# Mutating a nanobody against ribosomal protein uL24

Our target is the bacterial large ribosomal subunit protein uL24.

Target sequence: MRTMKIKTGDRVEVLAGKDRGKSGKVIQTFPPERRVVVEGLGRLTRHLRARGNQKGQLVTFWRPVDVSNVALLCPKCGKKTRVGAKTLDTGKRVRVCKKCHETI

Starting nanobody, numbered sequentially along the chain: QVQLQESGGGLVQPGGSLRLSCIASGRIPGPYIDGWFRQVPGKERTFVSGIFSDSGVTYYVNSVKGRFTISRDRAKNTVYLQMNSLKPEDTAVYYCAAILLDDDYEYWGQGTQVTVSS

Structure prediction before any mutation:
């Protein structure tokens, strides 16, 4: 039910938010949450303040993007597209670009 | 105003399990990360695991992946760290934190001791 068609390695463009219009490679996916991390986007660095004897720390997180807010950049036709799927005669499931209809 | 309190620490044998809880008193303003950190005496506190308050996406340091699970109960304003397959190397004081995403501020708990030994 939670079939997420964006995979690690895909190139995507962000469609909303402060990174709208930017693109990058998906480096991590979170299918149950329907989120992806896009390389170079969503970097979140926090300077944790010193407390008593504990020094301040720098921590970095990558804020995931809702998969509904990204579009695949098709490696075949280069267009922003939705991802379809089909099952080959072997039973293997593959993705297809809904604009050029090539296997992705 | 906002206070975090950890619980669930204790003494456990290698291979055992513990569940840590972090309850927040009061409303944490804005989106945040609930994080667990741990500190061995004489060393700096290190990140263990986190969960985004808005997306629910989870993060783990490699040494705990597959053994630790972070989760939230929003109704109880509580975050949990389920620690399975514990090793002596996991011995530390564990701290929870709520790290604000839209401000430069974080809340910390006081820590709970976890000791893994025979």
């Amino acid at each position: 039910m939670r079939t997420m068609k964006i995979k690690t390695g895909d190139r995507v463009e962000v469609l909303a938010g402060k990174d709208r219009g930017k693109s990058g490679k998906v480096i991590q996916t979170f299918p149950p949450e329907r989120r992806v991390v896009v390389e170079g986007l969503g970097r979140l660095t926090r300077h944790l303040r010193a407390r008593g004897n504990q020094k301040g720390q720098l921590v970095t997180f990558w804020r995931p993007v809702d998969v509904s807010n990204v579009a695949l950049l098709c490696p075949k036709c280069g267009k922003k597209t939705r991802v379809g799927a089909k099952t080959l005669d072997t039973g293997k499931r593959v993705r297809v670009c809904k604009k050029c209809h090539e296997t992705i | 105003q906002v206070q975090l309190q950890e619980s669930g620490g204790g003494l456990v044998q290698p291979g055992g399990s513990l569940r840590l809880s972090c309850i927040a008193s009061g409303r944490i303003p804005g989106p945040y990360i609930d994080g667990w950190f741990r500190q061995v005496p004489g060393k700096e506190r290190t990140f263990v695991s986190g969960i985004f308050s808005d997306s629910g996406v989870t993060y783990y340091v490699n040494s705990v992946k597959g053994r630790f699970t972070i989760s939230r109960d929003r109704a109880k304003n509580t975050v949990y760290l389920q620690m399975n397959s514990l090793k002596p190397e996991d011995t530390a004081v564990y701290y929870c934190a709520a790290i604000l995403l839209d401000d430069d501020y974080e809340y910390w708990g006081q820590g709970t001791q976890v000791t893994v030994s025979s």

Every structure and binding effect we discuss is a computer prediction, not a laboratory measurement.

## 1. V57F and L100P

We begin with two binder loops. In CDR2, V57 rests against target F30, E33, R35 and P64; in CDR3, the L100 backbone hydrogen-bonds to target R46. Together, V57F and L100P give a large predicted loss, with no reliable binding pose. Phenylalanine may crowd its site, or proline may distort the loop.

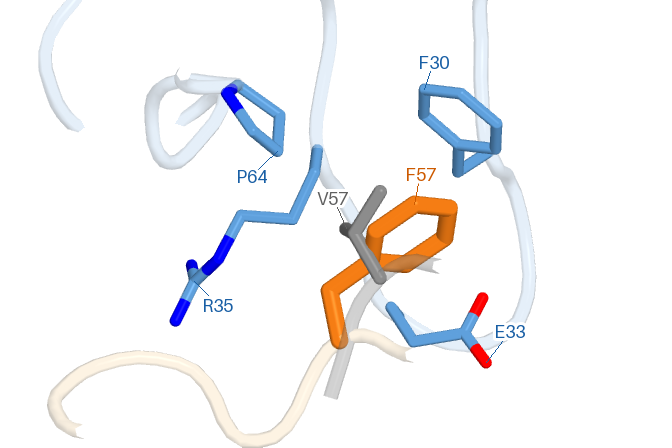
Binder V57F beside target F30, E33, R35 and P64, with the old side chain gray, the new one orange and target residues blue. Only one of the repeated predictions is pictured each time, with dashes for its possible hydrogen bonds; the discussion ignores those that don't recur across predictions.

## 2. S55V and V57A

Now we pair V57A with S55V, at a CDR2 serine that touches target R35. This is predicted to improve binding and becomes our template, the design we build on. V55 reaches target F30, R35 and P64, A57 keeps F30, and the binder's T58 backbone gains a hydrogen bond to target Q28. Relocating the valine may let the loop settle better on this partly nonpolar patch.

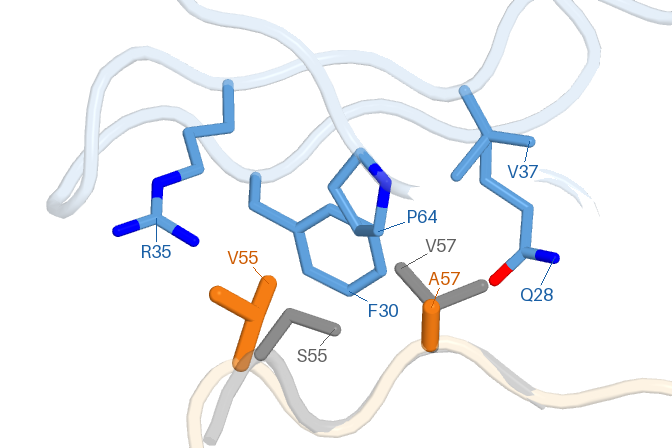
S55V and V57A near target Q28, F30, R35 and P64, with the old binder overlaid on the new pose.

## 3. A57Q

Binder A57 touches target F30. What about a longer, polar glutamine? A57Q is predicted to impair binding. It also reaches target P64, but the T58 backbone bond to target Q28 disappears, perhaps because the extra bulk displaces the loop.

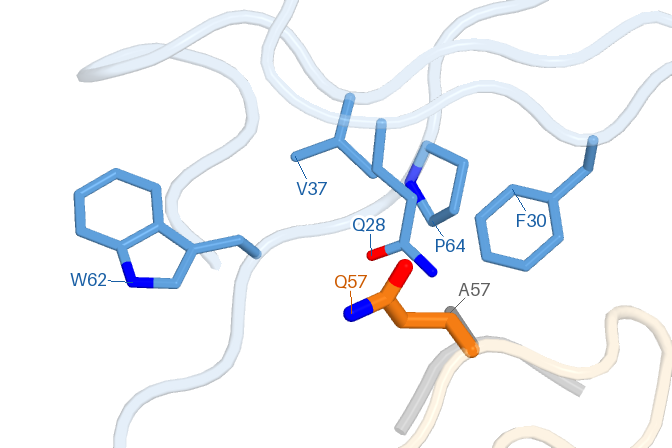
A57Q among target Q28, F30, V37, W62 and P64.

## 4. D104N

Over in CDR3, D104N removes the charge from a residue whose backbone bonds to target R49. It is predicted to be tolerated, without benefit, so the template stays. N104 bonds to target R46 instead, while binder R45 loses its hydrogen bond to target Q54, possibly an even trade.

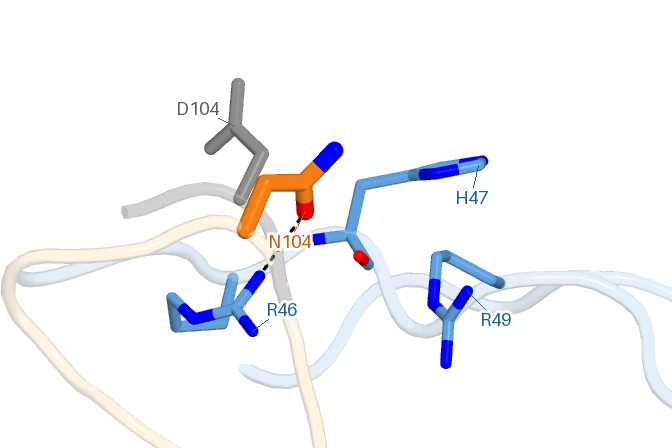
D104N beside target R46, H47 and R49.

## 5. F52L

F52L replaces a CDR2 ring lying against target L44, R63 and P64. Predicted binding is essentially unchanged, and we keep phenylalanine. Leucine retains only the P64 contact, which suggests that a smaller hydrophobic group can suffice.

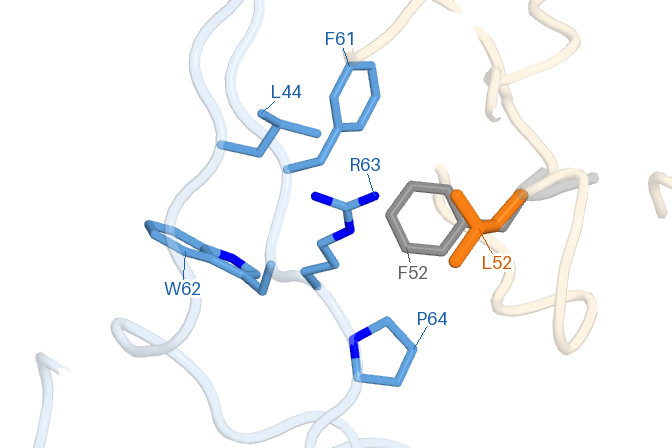
F52L facing target L44, R63 and P64.

## 6. F52H and D104G

Next, F52H alters that same ring, while D104G strips the side chain beside target R49. The pair is predicted to be severely damaging, and no dependable pose emerges. Histidine's polarity or glycine's flexibility could be responsible; we cannot separate them.

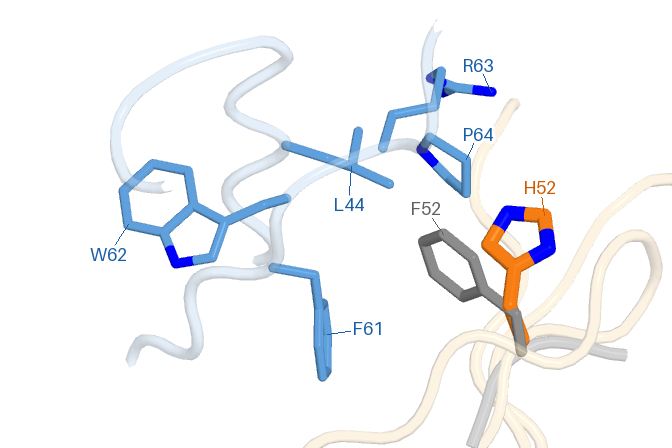
F52H near target L44, F61, W62, R63 and P64.

## 7. I99D

CDR3's I99 leans on target R46 and L48, and I99D makes it acidic. We get a predicted loss. Aspartate forms a salt bridge with R46 but gives up L48, and binder F37 loses target Q57 and V59. The charge pair apparently cannot replace the hydrophobic packing.

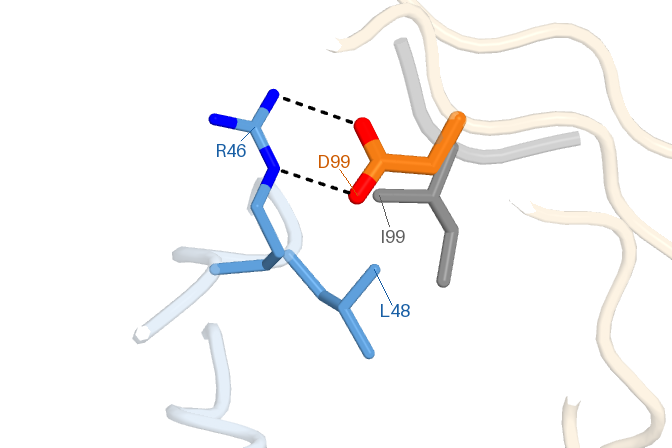
I99D beside target R46 and L48.

## 8. I33T and Y105R

I33T changes a CDR1 contact with target F61, and Y105R changes a CDR3 residue that only grazes target R46. This variant is predicted to impair binding. T33 still meets F61, and the R105 backbone bonds to R46. A more polar partner may suit F61 less well, or the added positive charge may be unwelcome among the target's arginines.

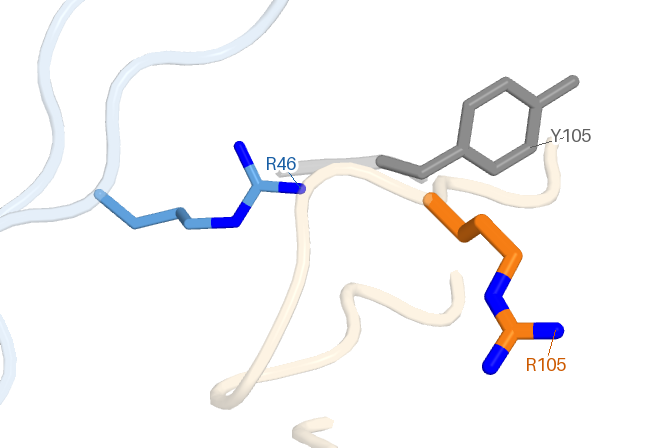
Y105R next to target R46.

## 9. V55G and A57V

Back in CDR2, V55 covers target F30, R35 and P64, and A57 touches F30. Introducing V55G and A57V brings a large predicted loss. G55 merely brushes target E33, while V57 contacts F30 and P64. Valine at 57 seems a poor substitute for valine at 55, though either mutation could contribute.

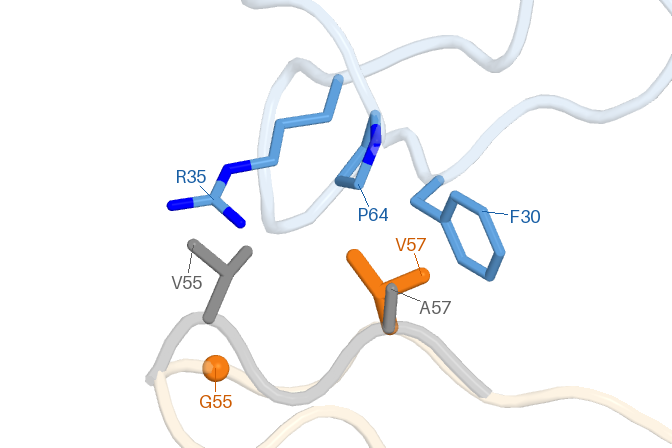
V55G and A57V near target F30, R35 and P64, with the old binder overlaid on the new pose.

## 10. L101P and Y105F

In CDR3, L101 touches target L44, and Y105 skims target R46. L101P with Y105F is predicted to be damaging. Yet proline contacts both L44 and R46, the F105 backbone bonds to R46, and binder D102 gains a salt bridge to target R63. These contacts do not explain the loss.

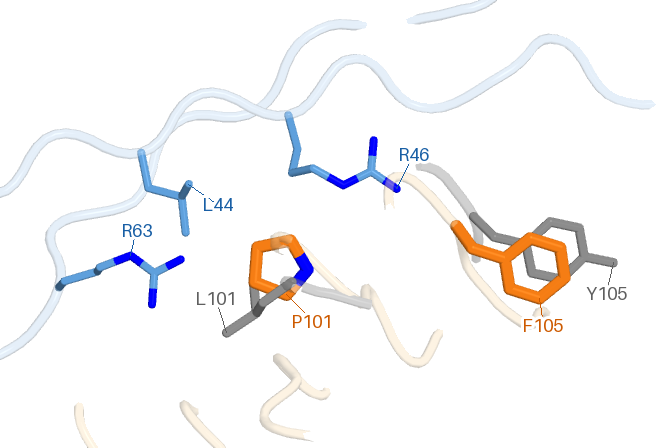
L101P and Y105F with target L44, R46 and R63.

## 11. Y59N

CDR2's Y59 lies against target F61 and W62 and hydrogen-bonds to the W62 backbone. Shrinking it with Y59N is predicted to be advantageous, and we carry it forward. Asparagine preserves those interactions. Elsewhere, binder F47 gains target V59 and binder I99 gains target F61, although some other packing is lost. The smaller residue may let its neighbors sit closer.

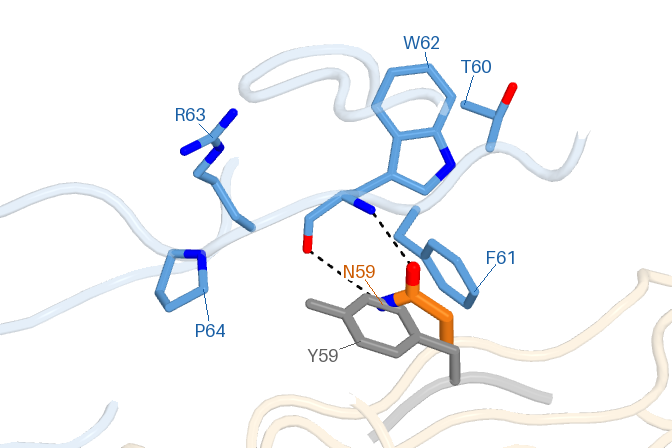
Y59N alongside target F61, W62 and R63.

## 12. L100Y and E106R

L100Y sits at the backbone bond to target R46. E106R reverses the charge of a CDR3 residue that touches target L48 and bonds to the target's R49 backbone. The predicted loss is large, leaving no trustworthy pose. Repulsion from the target's arginines is plausible, but so is crowding by tyrosine.

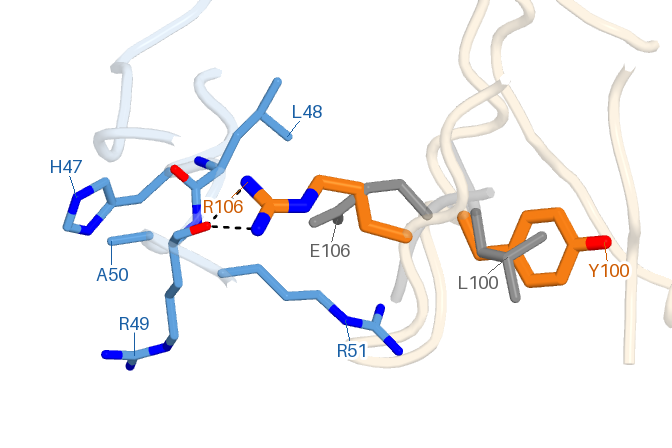
L100Y and E106R near target L48, R49 and R51.

## 13. A57T

In the current template, A57 touches target F30 and P64. A57T is predicted to impair binding sharply. Threonine keeps both contacts, but binder F52 loses its own contact with P64. As with glutamine, space seems limited, and branching near the backbone may be especially awkward.

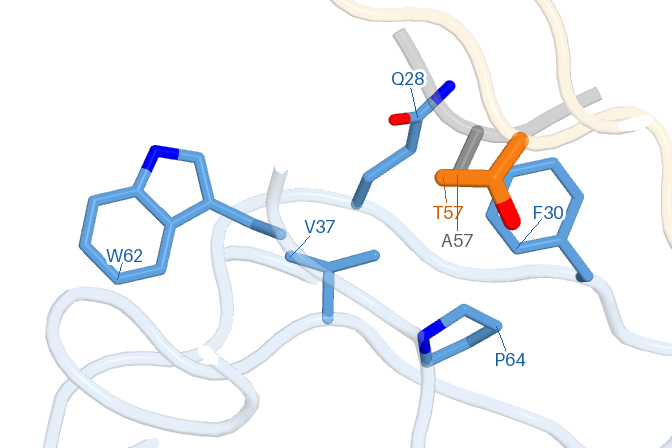
A57T among target Q28, F30, V37, W62 and P64.

## 14. P31D and D54K

Neither P31 in CDR1 nor D54 in CDR2 touches the target consistently. P31D with D54K yields a predicted gain and becomes the template. D31 forms a salt bridge with target R63, binder D104 gains one with target R49, and K54 finds no lasting partner. Charge pairing is the likely explanation, though neither mutation is tested alone.

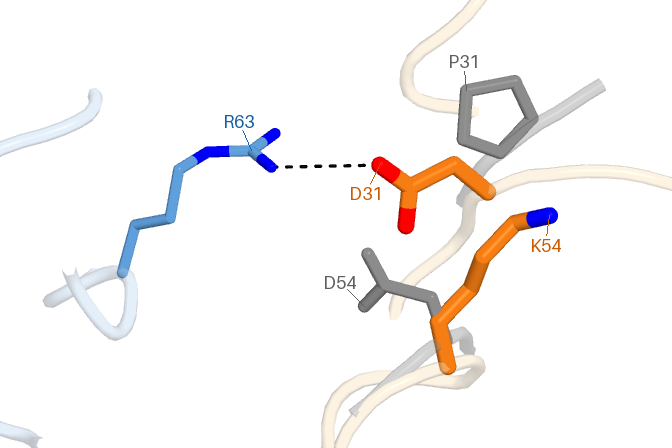
P31D and D54K with target R63.

## 15. V55M and T58S

V55 now nestles among target F30, E33, R35 and P64, while T58 bonds to target Q28 through both backbone and side chain. V55M with T58S is predicted to be very damaging. Methionine keeps the same neighbors, but serine retains only the backbone bond. The missing hydrogen bond, a poorer fit for methionine, or both may matter.

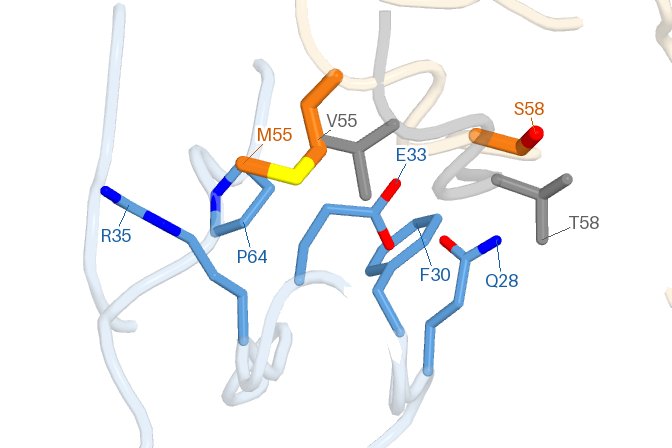
V55M and T58S near target Q28, F30, E33, R35 and P64.

## 16. A57S and L101W

A57S adds a hydroxyl beside target F30 and P64, and L101W enlarges the residue touching target L44. Here we see a large predicted loss and no credible pose. The hydroxyl may be poorly accommodated, or tryptophan may be too big.

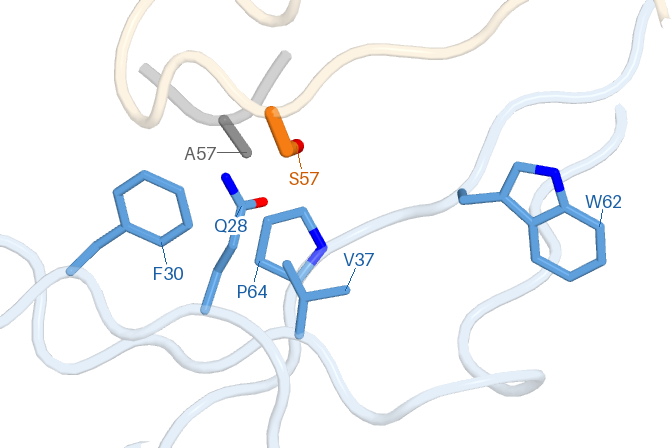
A57S among target Q28, F30, V37, W62 and P64.

## 17. N59Y and D104S

N59Y restores tyrosine at the contact with target W62, while D104S replaces an acid paired with target R46 and R49. The result is a predicted loss. Serine hardly reaches either arginine, although binder D103 picks up R46. Y59 regains target F61, but binder F47 and I99 lose the contacts that arrived with asparagine. Both mutations may contribute.

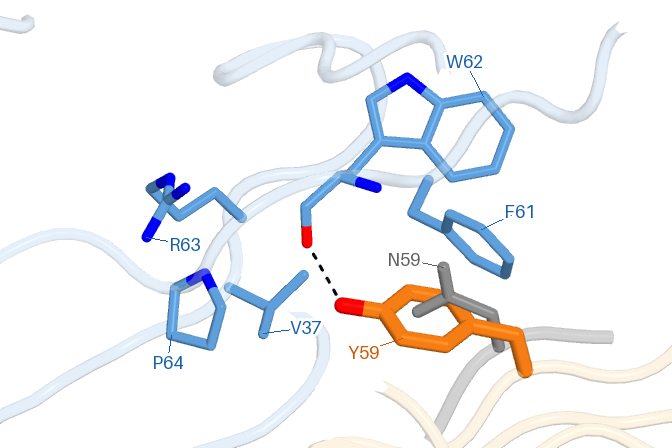
N59Y beside target V37, F61, W62, R63 and P64.

## What this target wants

Our best design carries P31D, D54K, S55V, V57A and Y59N. It shows a large predicted gain over the start, with moderate confidence in the modelled interface.

Final sequence: QVQLQESGGGLVQPGGSLRLSCIASGRIPGDYIDGWFRQVPGKERTFVSGIFSKVGATNYVNSVKGRFTISRDRAKNTVYLQMNSLKPEDTAVYYCAAILLDDDYEYWGQGTQVTVSS

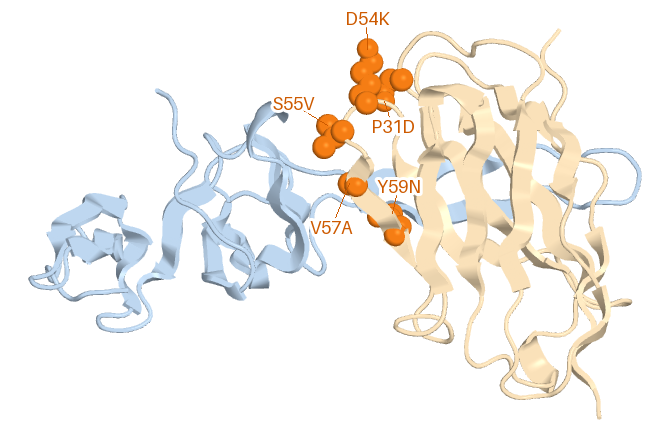
The final complex, with the target pale blue, the binder pale orange and side chains that differ from the start as orange spheres.

The predictions favor a closely fitted CDR2: valine at 55 and alanine at 57 against target F30 and P64, threonine at 58 bonding to target Q28, and asparagine at 59 bonding to the target's W62 backbone. Binder position 52 accepts phenylalanine or leucine.

They also favor hydrophobic binder residues at 33, 37, 47 and 99 over target L48, V59 and F61, with acids at binder 31, 104 and 106 facing target R63, R46 and R49. Several of these preferences rest only on modelled contacts or paired mutations, and neutral asparagine is tolerated at 104.

Most clearly, the predictions argue against enlarging binder A57 or trading I99's packing for an acid. More tentatively, they discourage new prolines or arginines in CDR3.